Q: Which surface of the target, a bacterial Cupin 2 conserved barrel domain protein, does the binder cover?

Target: MGKVSGVDMKSDPYAKYVIKTDIKFKPLEKITADRIIHDCPHDWFNQTLCKLNNSVVRLGIFKGEFHFHKHDNEDEFFFVLDGTFFVDYENKTIELKRHQGIVVPKGVVHRTRATKKAVVLMVELDSVTATGD

Starting binder: MTRLQRLIRRAVRTVLQISDVKRRMREAAAAGASPAVMARLAAELARLRRRYRRLFIQIQRLDNQ

Modelled complex:
């Protein structure tokens, strides 16, 4: 039974995320993000760009908050292309500005957020469940 | 400890509880657990998700102050 579409997305922590896991760019195809960024109509958007060995490279276009979650078997790499991005884990907040990044290790419960639109490059194993384990 | 910090700790604990229930559901399903067992686990998961949702809203309100 699927969830009801279009109901109060602000009260459901998963309802506002648009997560596209299909691989957008093939091997040897130039990866271009500008059109994706410019045309994005969503507040929280994540698109797989390409596959690299057993990992995926993803583009995040984020405004708002992602829920607290963890990944039991996968590290997550975040690198800020534009704007300001925050990673909260128990008792700490890490502010990442343009051209700064972090690896969140497997097993660490964290959330991510941006008060204004942020563009973030991500790398993680292709086994990741985006909303967490 | 601040109110925000207390809420975050509770949210983190709730995420760990959700993760544990999801694991127990996978194991029970693989073991052929009865519909009654699966229903009790699903109810526990739903209760934890509602708790997390309330915490998430409270945390967002404090983040926006």
């Amino acid at each position: 039974m699927g969830k009801v579409s279009g109901v109060d997305m602000k009260s459901d922590p998963y309802a506002k995320y648009v997560i596209k896991t299909d691989i957008k760019f093939k091997p040897l195809e130039k990866i271009t993000a500008d059109r994706i960024i410019h045309d994005c109509p969503h507040d929280w958007f994540n698109q797989t760009l390409c596959k690299l060995n057993n990992s995926v490279v993803r583009l995040g276009i984020f405004k708002g908050e992602f829920h607290f979650h963890k990944h039991d078997n996968e590290d997550e790499f975040f690198f800020v292309l534009d704007g300001t991005f925050f990673v909260d884990y128990e008792n700490k907040t890490i502010e990442l500005k343009r051209h700064q990044g972090i690896v969140v290790p497997k097993g660490v419960v964290h959330r991510t957020r941006a008060t204004k639109k942020a563009v973030v490059l991500m790398v993680e194993l292709d086994s990741v469940t985006a909303t967490g384990d | 400890m601040t109110r925000l910090q207390r809420l975050i700790r509770r949210a983190v604990r709730t995420v760990l509880q959700i993760s544990d229930v999801k694991r127990r559901m996978r194991e029970a399903a693989a073991a052929g657990a009865s519909p009654a067992v699966m229903a009790r686990l699903a109810a526990e998961l739903a209760r934890l998700r509602r708790r997390y949702r309330r915490l998430f809203i409270q945390i967002q309100r404090l983040d926006n102050q």

A: The 65-residue minibinder lays two helices across a surface made mostly of loops. Helix 1 meets target F68, K70 and V109, while helix 2 reaches target P13, E65, H67 and R111. All structures and outcomes here are computed predictions, and real binding may differ.

Q: Judge the binder's R9A/V12Q/Y52N variant: does predicted binding drop?

A: No, it climbs sharply. In helix 1, Q12 keeps valine's contacts with target F68 and V109 and adds a hydrogen bond to the target's E90 backbone. In helix 2, N52 gives up tyrosine's packing against target H67 and F68 but still bonds to the F68 backbone. Position 9 has no steady contact either way. No single substitution can yet take credit, and all three enter the parent sequence, the best design so far.

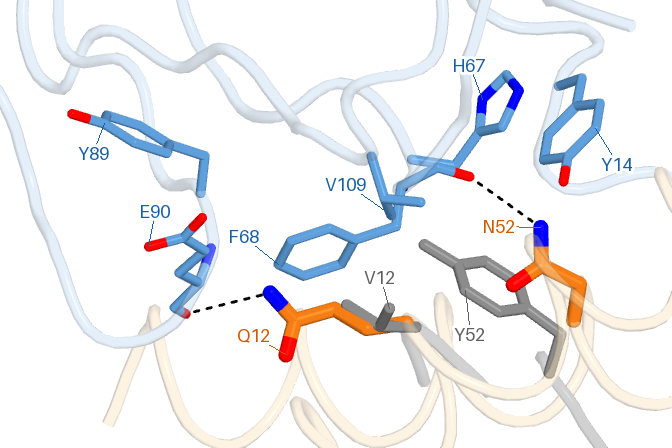
V12Q and Y52N near target H67, F68, E90 and V109, with old side chains gray, new ones orange and target residues blue. Here and below, any dashes link polar atoms that lie close in one sampled model; a bond that most other predictions lack is treated as absent in the text.

Q: What consequence does Q12V have for predicted binding?

A: Essentially none, so Q12 stays. Valine loses the bond to the target's E90 backbone but still touches F68 and V109. That suggests the earlier gain owes more to R9A, Y52N or both.

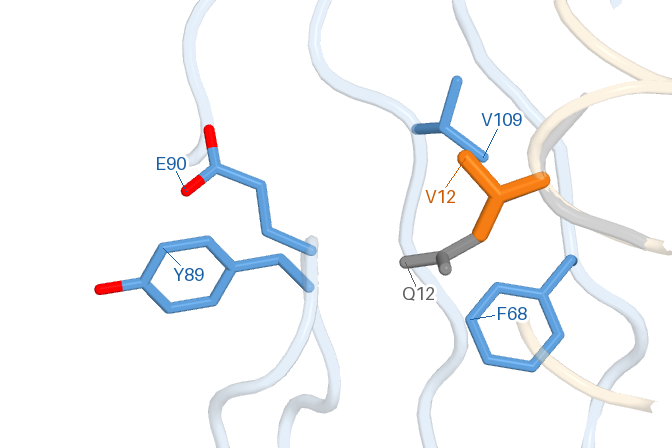
Q12V beside target F68, E90 and V109.

Q: Does I8Y/I59P/Q60I help or hurt in the prediction?

A: It hurts badly, and the binder sits differently. Position 8 in helix 1 leaves target F68 for Y89, E90 and V109. In helix 2, P59 loses isoleucine's contact with target F68, and I60 loses glutamine's hydrogen bond to target E65. Proline may also disrupt the helix, though the effects cannot be separated.

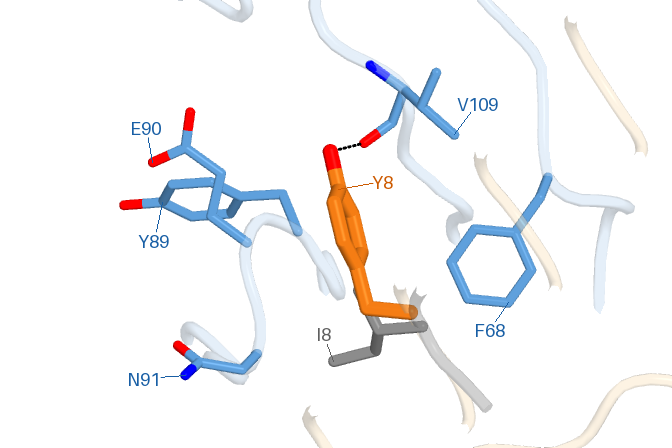
I8Y near target F68, Y89, E90 and V109, with the old binder laid onto the new pose.

Q: Tell me whether K22N/F56H/D63Y gains or loses predicted affinity.

A: It loses a great deal, with no reliable placement of the binder. In the parent sequence, K22 in helix 1 bonds to the target's D133 backbone. In helix 2, D63 forms a salt bridge with target R111, and F56 nestles among target P13, Y14, K16, Y17, E65, F66 and H67. Any of these substitutions could be responsible.

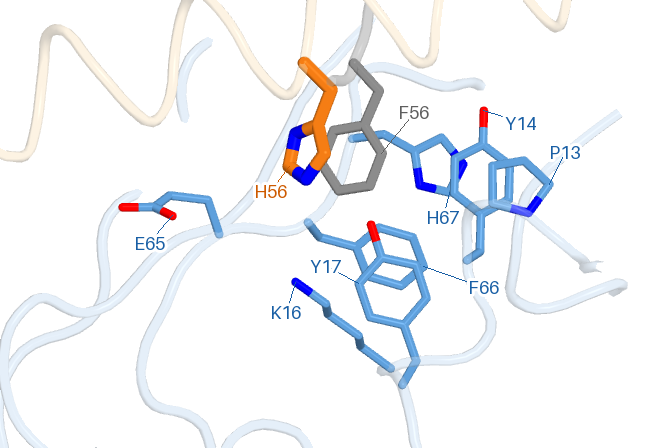
F56H among target P13, Y14, Y17, F66 and H67.

Q: Judge S19D/R49V/R53D: does modelled binding drop?

A: Yes, steeply, and the binder's position becomes uncertain. S19 in helix 1 normally hydrogen-bonds to target K70 and D72. In helix 2, R49 bonds to the target's D133 backbone and R53 pairs with target D12. Removing arginines and adding aspartates near these acidic residues plausibly turns attraction into repulsion.

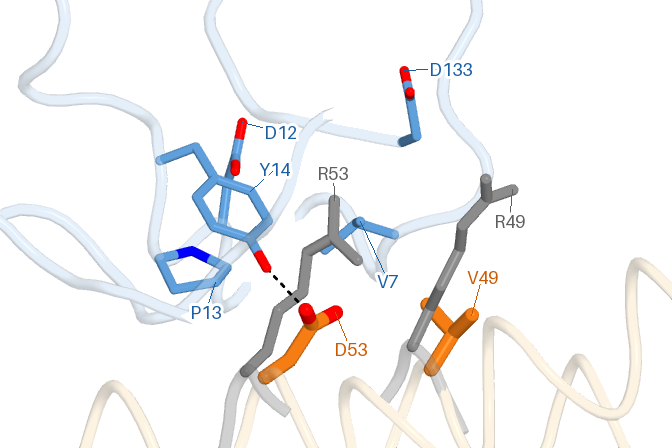
R53D and R49V near target D12, P13, Y14 and D133.

Q: What does A11L/F56H/Q60D do to predicted binding?

A: Binding becomes much weaker, with no dependable pose. Leucine may crowd target F68, which A11 touches from helix 1. Aspartate may repel target E65, Q60's hydrogen-bond partner, and histidine again makes position 56 more polar. None is tested alone here.

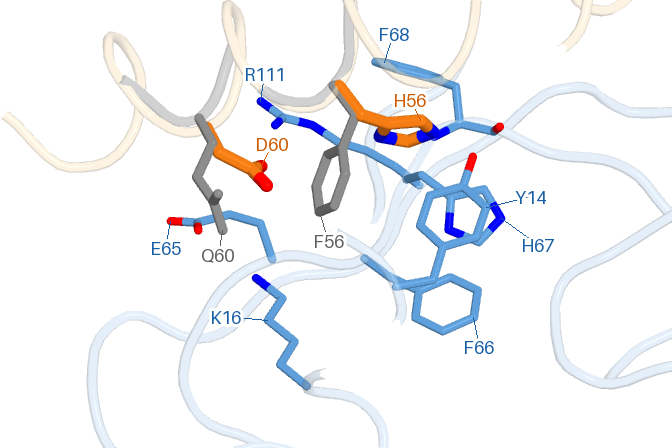
F56H and Q60D near target E65, F66 and H67, with the variant laid onto the earlier design's pose.

Q: Is D63Y alone predicted to help or hurt?

A: It hurts. The binder's aspartate pairs with target R111, although it lies close to the like charge of target E65. Tyrosine instead rests against target R113 and hydrogen-bonds to it. In this parent sequence, that and a few new contacts elsewhere apparently fail to repay the loss.

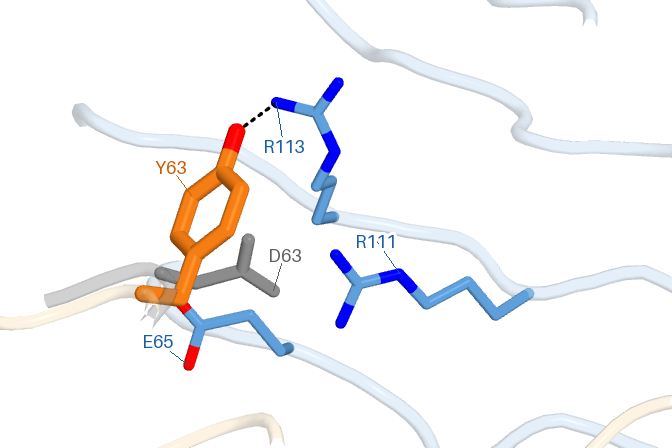
D63Y beside target E65, R111 and R113.

Q: Does F56W gain or lose predicted affinity?

A: It loses heavily, and no trustworthy pose emerges. Tryptophan is also aromatic, but its larger ring system probably does not fit the space that phenylalanine fills between the target's P13–Y17 and E65–H67 segments.

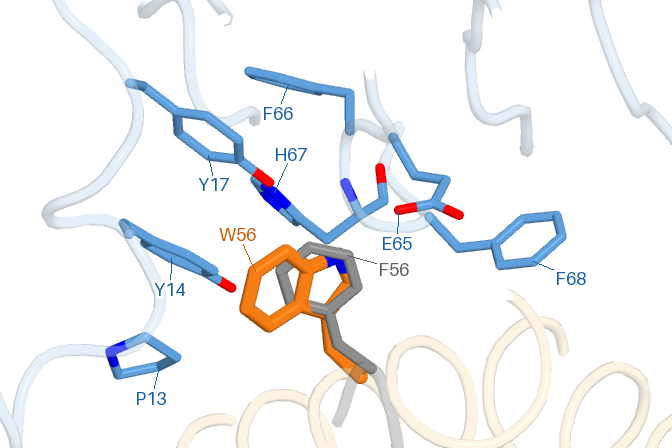
F56W among target P13, Y14, Y17, F66 and H67.

Q: Judge D63Q: does predicted binding drop?

A: No, it holds about steady, and the parent sequence is kept. Glutamine replaces the salt bridge to target R111 with a hydrogen bond and removes the like charge near target E65. These effects may cancel, so a negative charge seems dispensable here.

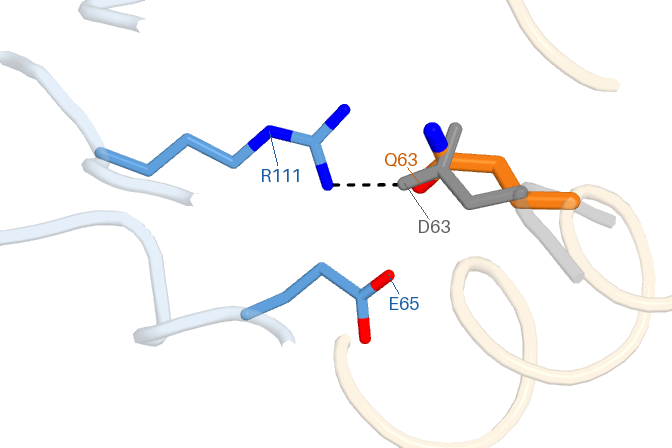
D63Q beside target E65 and R111.

Q: What consequence does F56A have for modelled binding?

A: Binding becomes far weaker. Alanine only grazes target E65 and H67, leaving the ring's space empty. Binder R49, R53 and I57 also lose contacts with target D133, D12 and P13, respectively, suggesting that F56 seats much of helix 2.

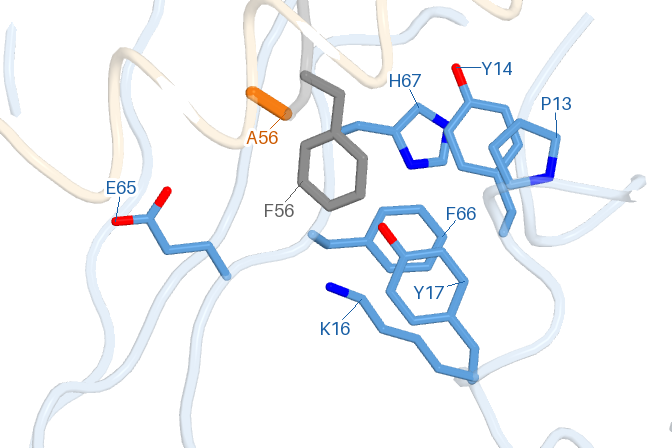
F56A among target P13, Y14, Y17, E65 and H67.

Q: Does Q12E help or hurt, by the prediction?

A: It hurts greatly, despite new salt bridges from binder K22 to target D72 and D133. Glutamate still touches target F68 and V109 but loses the bond to the E90 backbone. Valine lacks that bond at no evident cost, so the likelier problem is a negative charge against hydrophobic residues and near acidic E90.

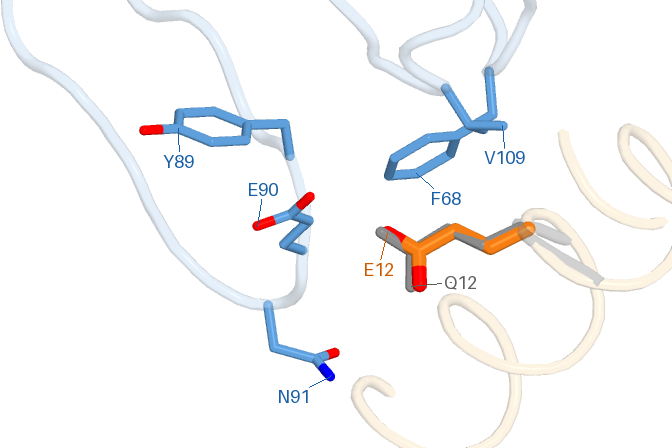
Q12E beside target F68, E90 and V109.

Q: Tell me whether F56N gains or loses predicted affinity.

A: It loses a lot, and the binder cannot be placed reliably. A small, polar amide is presumably a poor substitute for a ring lying against target P13, Y14, Y17 and F66.

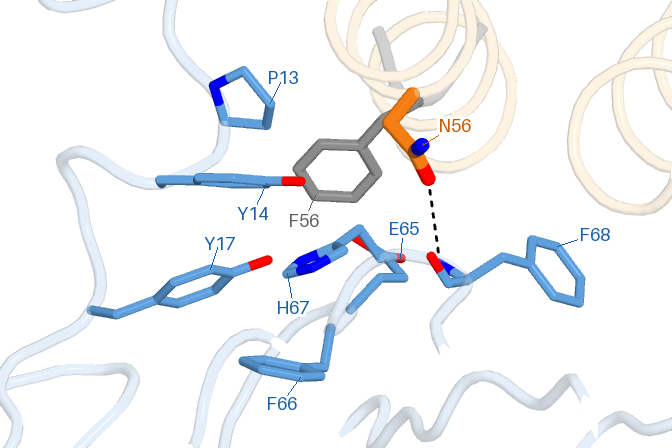
F56N among target P13, Y14, Y17, F66 and H67.

Q: Judge I8N: does predicted binding drop?

A: No, it climbs, and N8 joins the parent sequence. Asparagine touches target F68 just as isoleucine does, and binder D63 gains a contact with target E65. These contacts do not clearly explain the improvement.

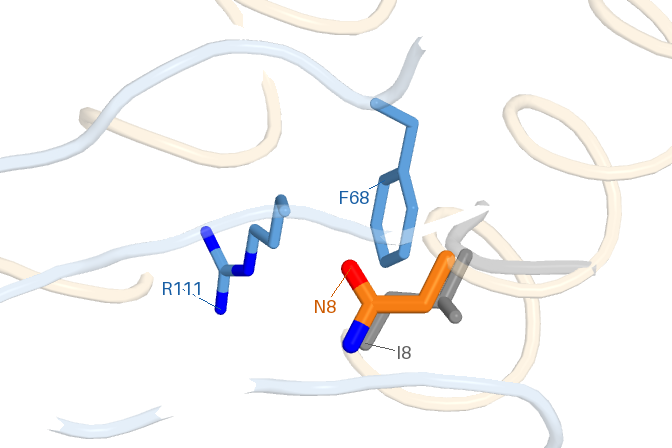
I8N beside target F68 and R111.

Q: What does K22F mean for predicted binding?

A: Binding becomes much weaker, with no convincing pose. The binder's lysine lies against target D133, with D72 nearby. This acidic patch probably suits a flexible, positive side chain far better than a hydrophobic ring.

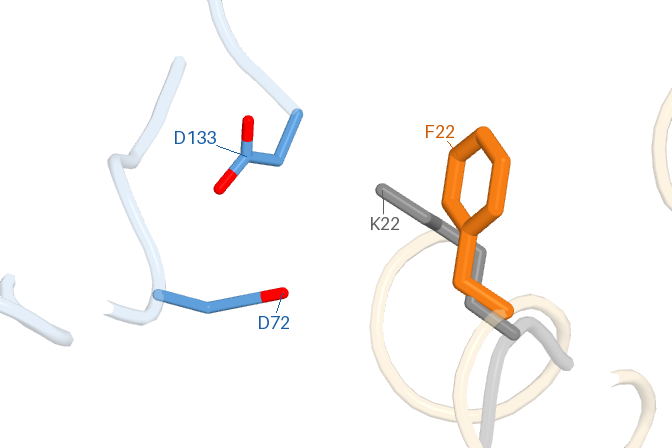
K22F near target D72 and D133, with the variant laid onto the earlier design's pose.

Q: Does D63Y help or hurt predicted binding in the current parent sequence?

A: It helps, and is carried forward. Tyrosine again trades the salt bridge with target R111 for packing and a hydrogen bond at R113, and it also lies against target E65. Binder N8 now hydrogen-bonds to R111. Only I8N distinguishes this from the earlier D63Y variant, so asparagine may supply the partner that R111 loses, which isoleucine cannot do.

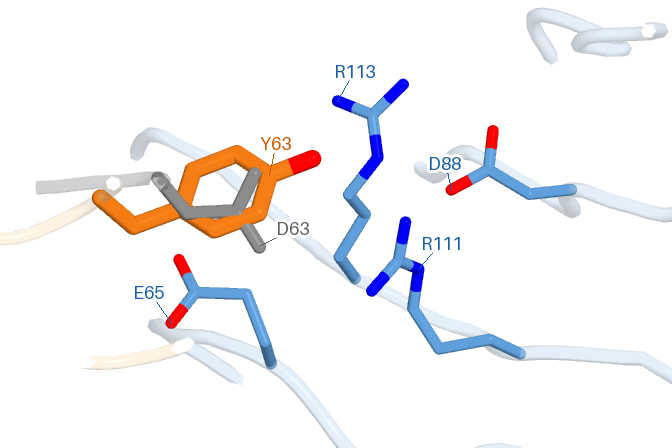
D63Y beside target E65, R111 and R113.

Q: Does K22N/Q60K/Y63H gain or lose modelled affinity?

A: It loses substantially. N22 exchanges a salt bridge with target D72 for a bond to the target's D133 backbone. K60 touches target E65 without glutamine's hydrogen bond, and H63 keeps no steady contact, giving up target E65 and R113. Both helices lose interactions, so the blame may be shared.

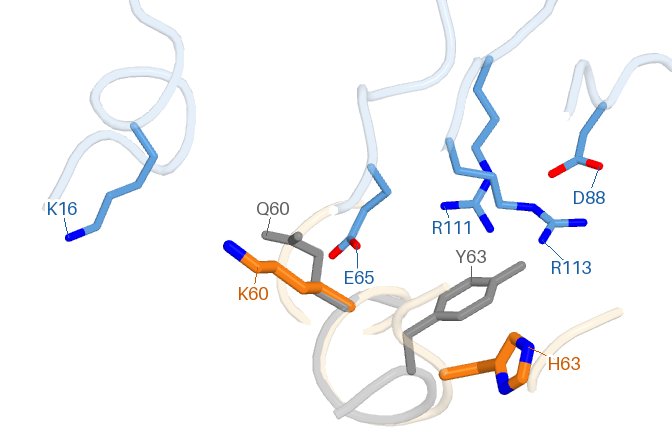
Y63H and Q60K near target K16, E65, R111 and R113.

Q: Judge Q12V/N52E/F56R: does predicted binding drop?

A: Yes, severely, and the pose is uncertain. Q12V is neutral in an earlier parent sequence, so suspicion falls on the new charges. Glutamate replaces the amide that bonds to the target's F68 backbone, and arginine replaces the ring enclosed by target loops.

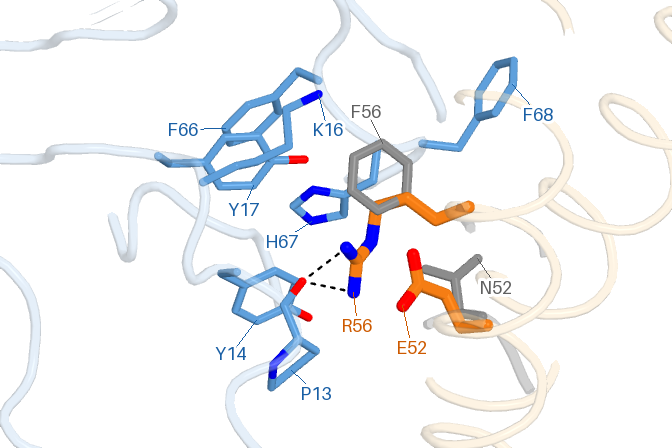
F56R and N52E near target Y14, Y17, H67 and F68.

Q: What consequence does N8Y/F56V/I59T have for predicted binding?

A: Binding becomes weaker, and the binder shifts. Y8 keeps contact with target F68 and R111 and adds a hydrogen bond to target E65, but V56 retains only target P13 and H67. Position 59 goes from brushing target R111 to brushing E65. Binder A11 and V15 also lose target F68. The lost packing probably outweighs the new contacts.

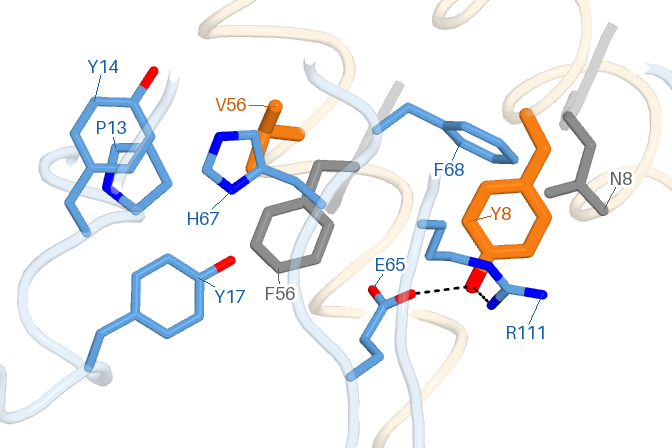
F56V and N8Y near target P13, E65, H67, F68 and R111.

Q: Which design comes out best overall?

A: The one carrying I8N/R9A/V12Q/Y52N/D63Y, which is predicted to bind far better than the start and has a confidently modelled interface.

Final binder: MTRLQRLNARAQRTVLQISDVKRRMREAAAAGASPAVMARLAAELARLRRRNRRLFIQIQRLYNQ

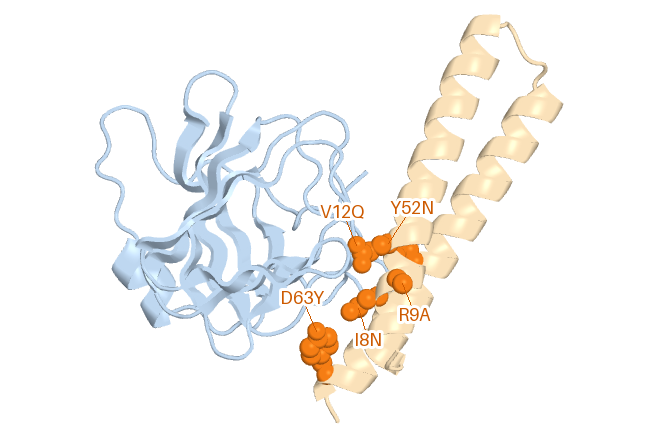
The final complex, with the target pale blue, the binder pale orange and side chains that differ from the start as orange spheres.

Q: What does this target want from a binder?

A: The predictions favor phenylalanine at binder position 56, between the target's P13–Y17 and E65–H67 segments; larger, smaller and polar replacements all fare poorly. Along helix 1, A11, V15 and L16 cover target F68 and V109, with an uncharged glutamine or valine at 12. Lysine at 22 suits the acidic patch at target D72 and D133. Tyrosine at 63, against target R113, is favored when asparagine at 8 can bond to target R111.

The favored design also has A9 and the hydrogen bonds of S19, R49, N52 and Q60, with R53 against target P13 and Y14, although none of these is tested alone. The predictions argue against replacing F56, putting glutamate at 12 or phenylalanine at 22 and, less certainly, adding proline to helix 2 or acids beside the target's own acidic residues.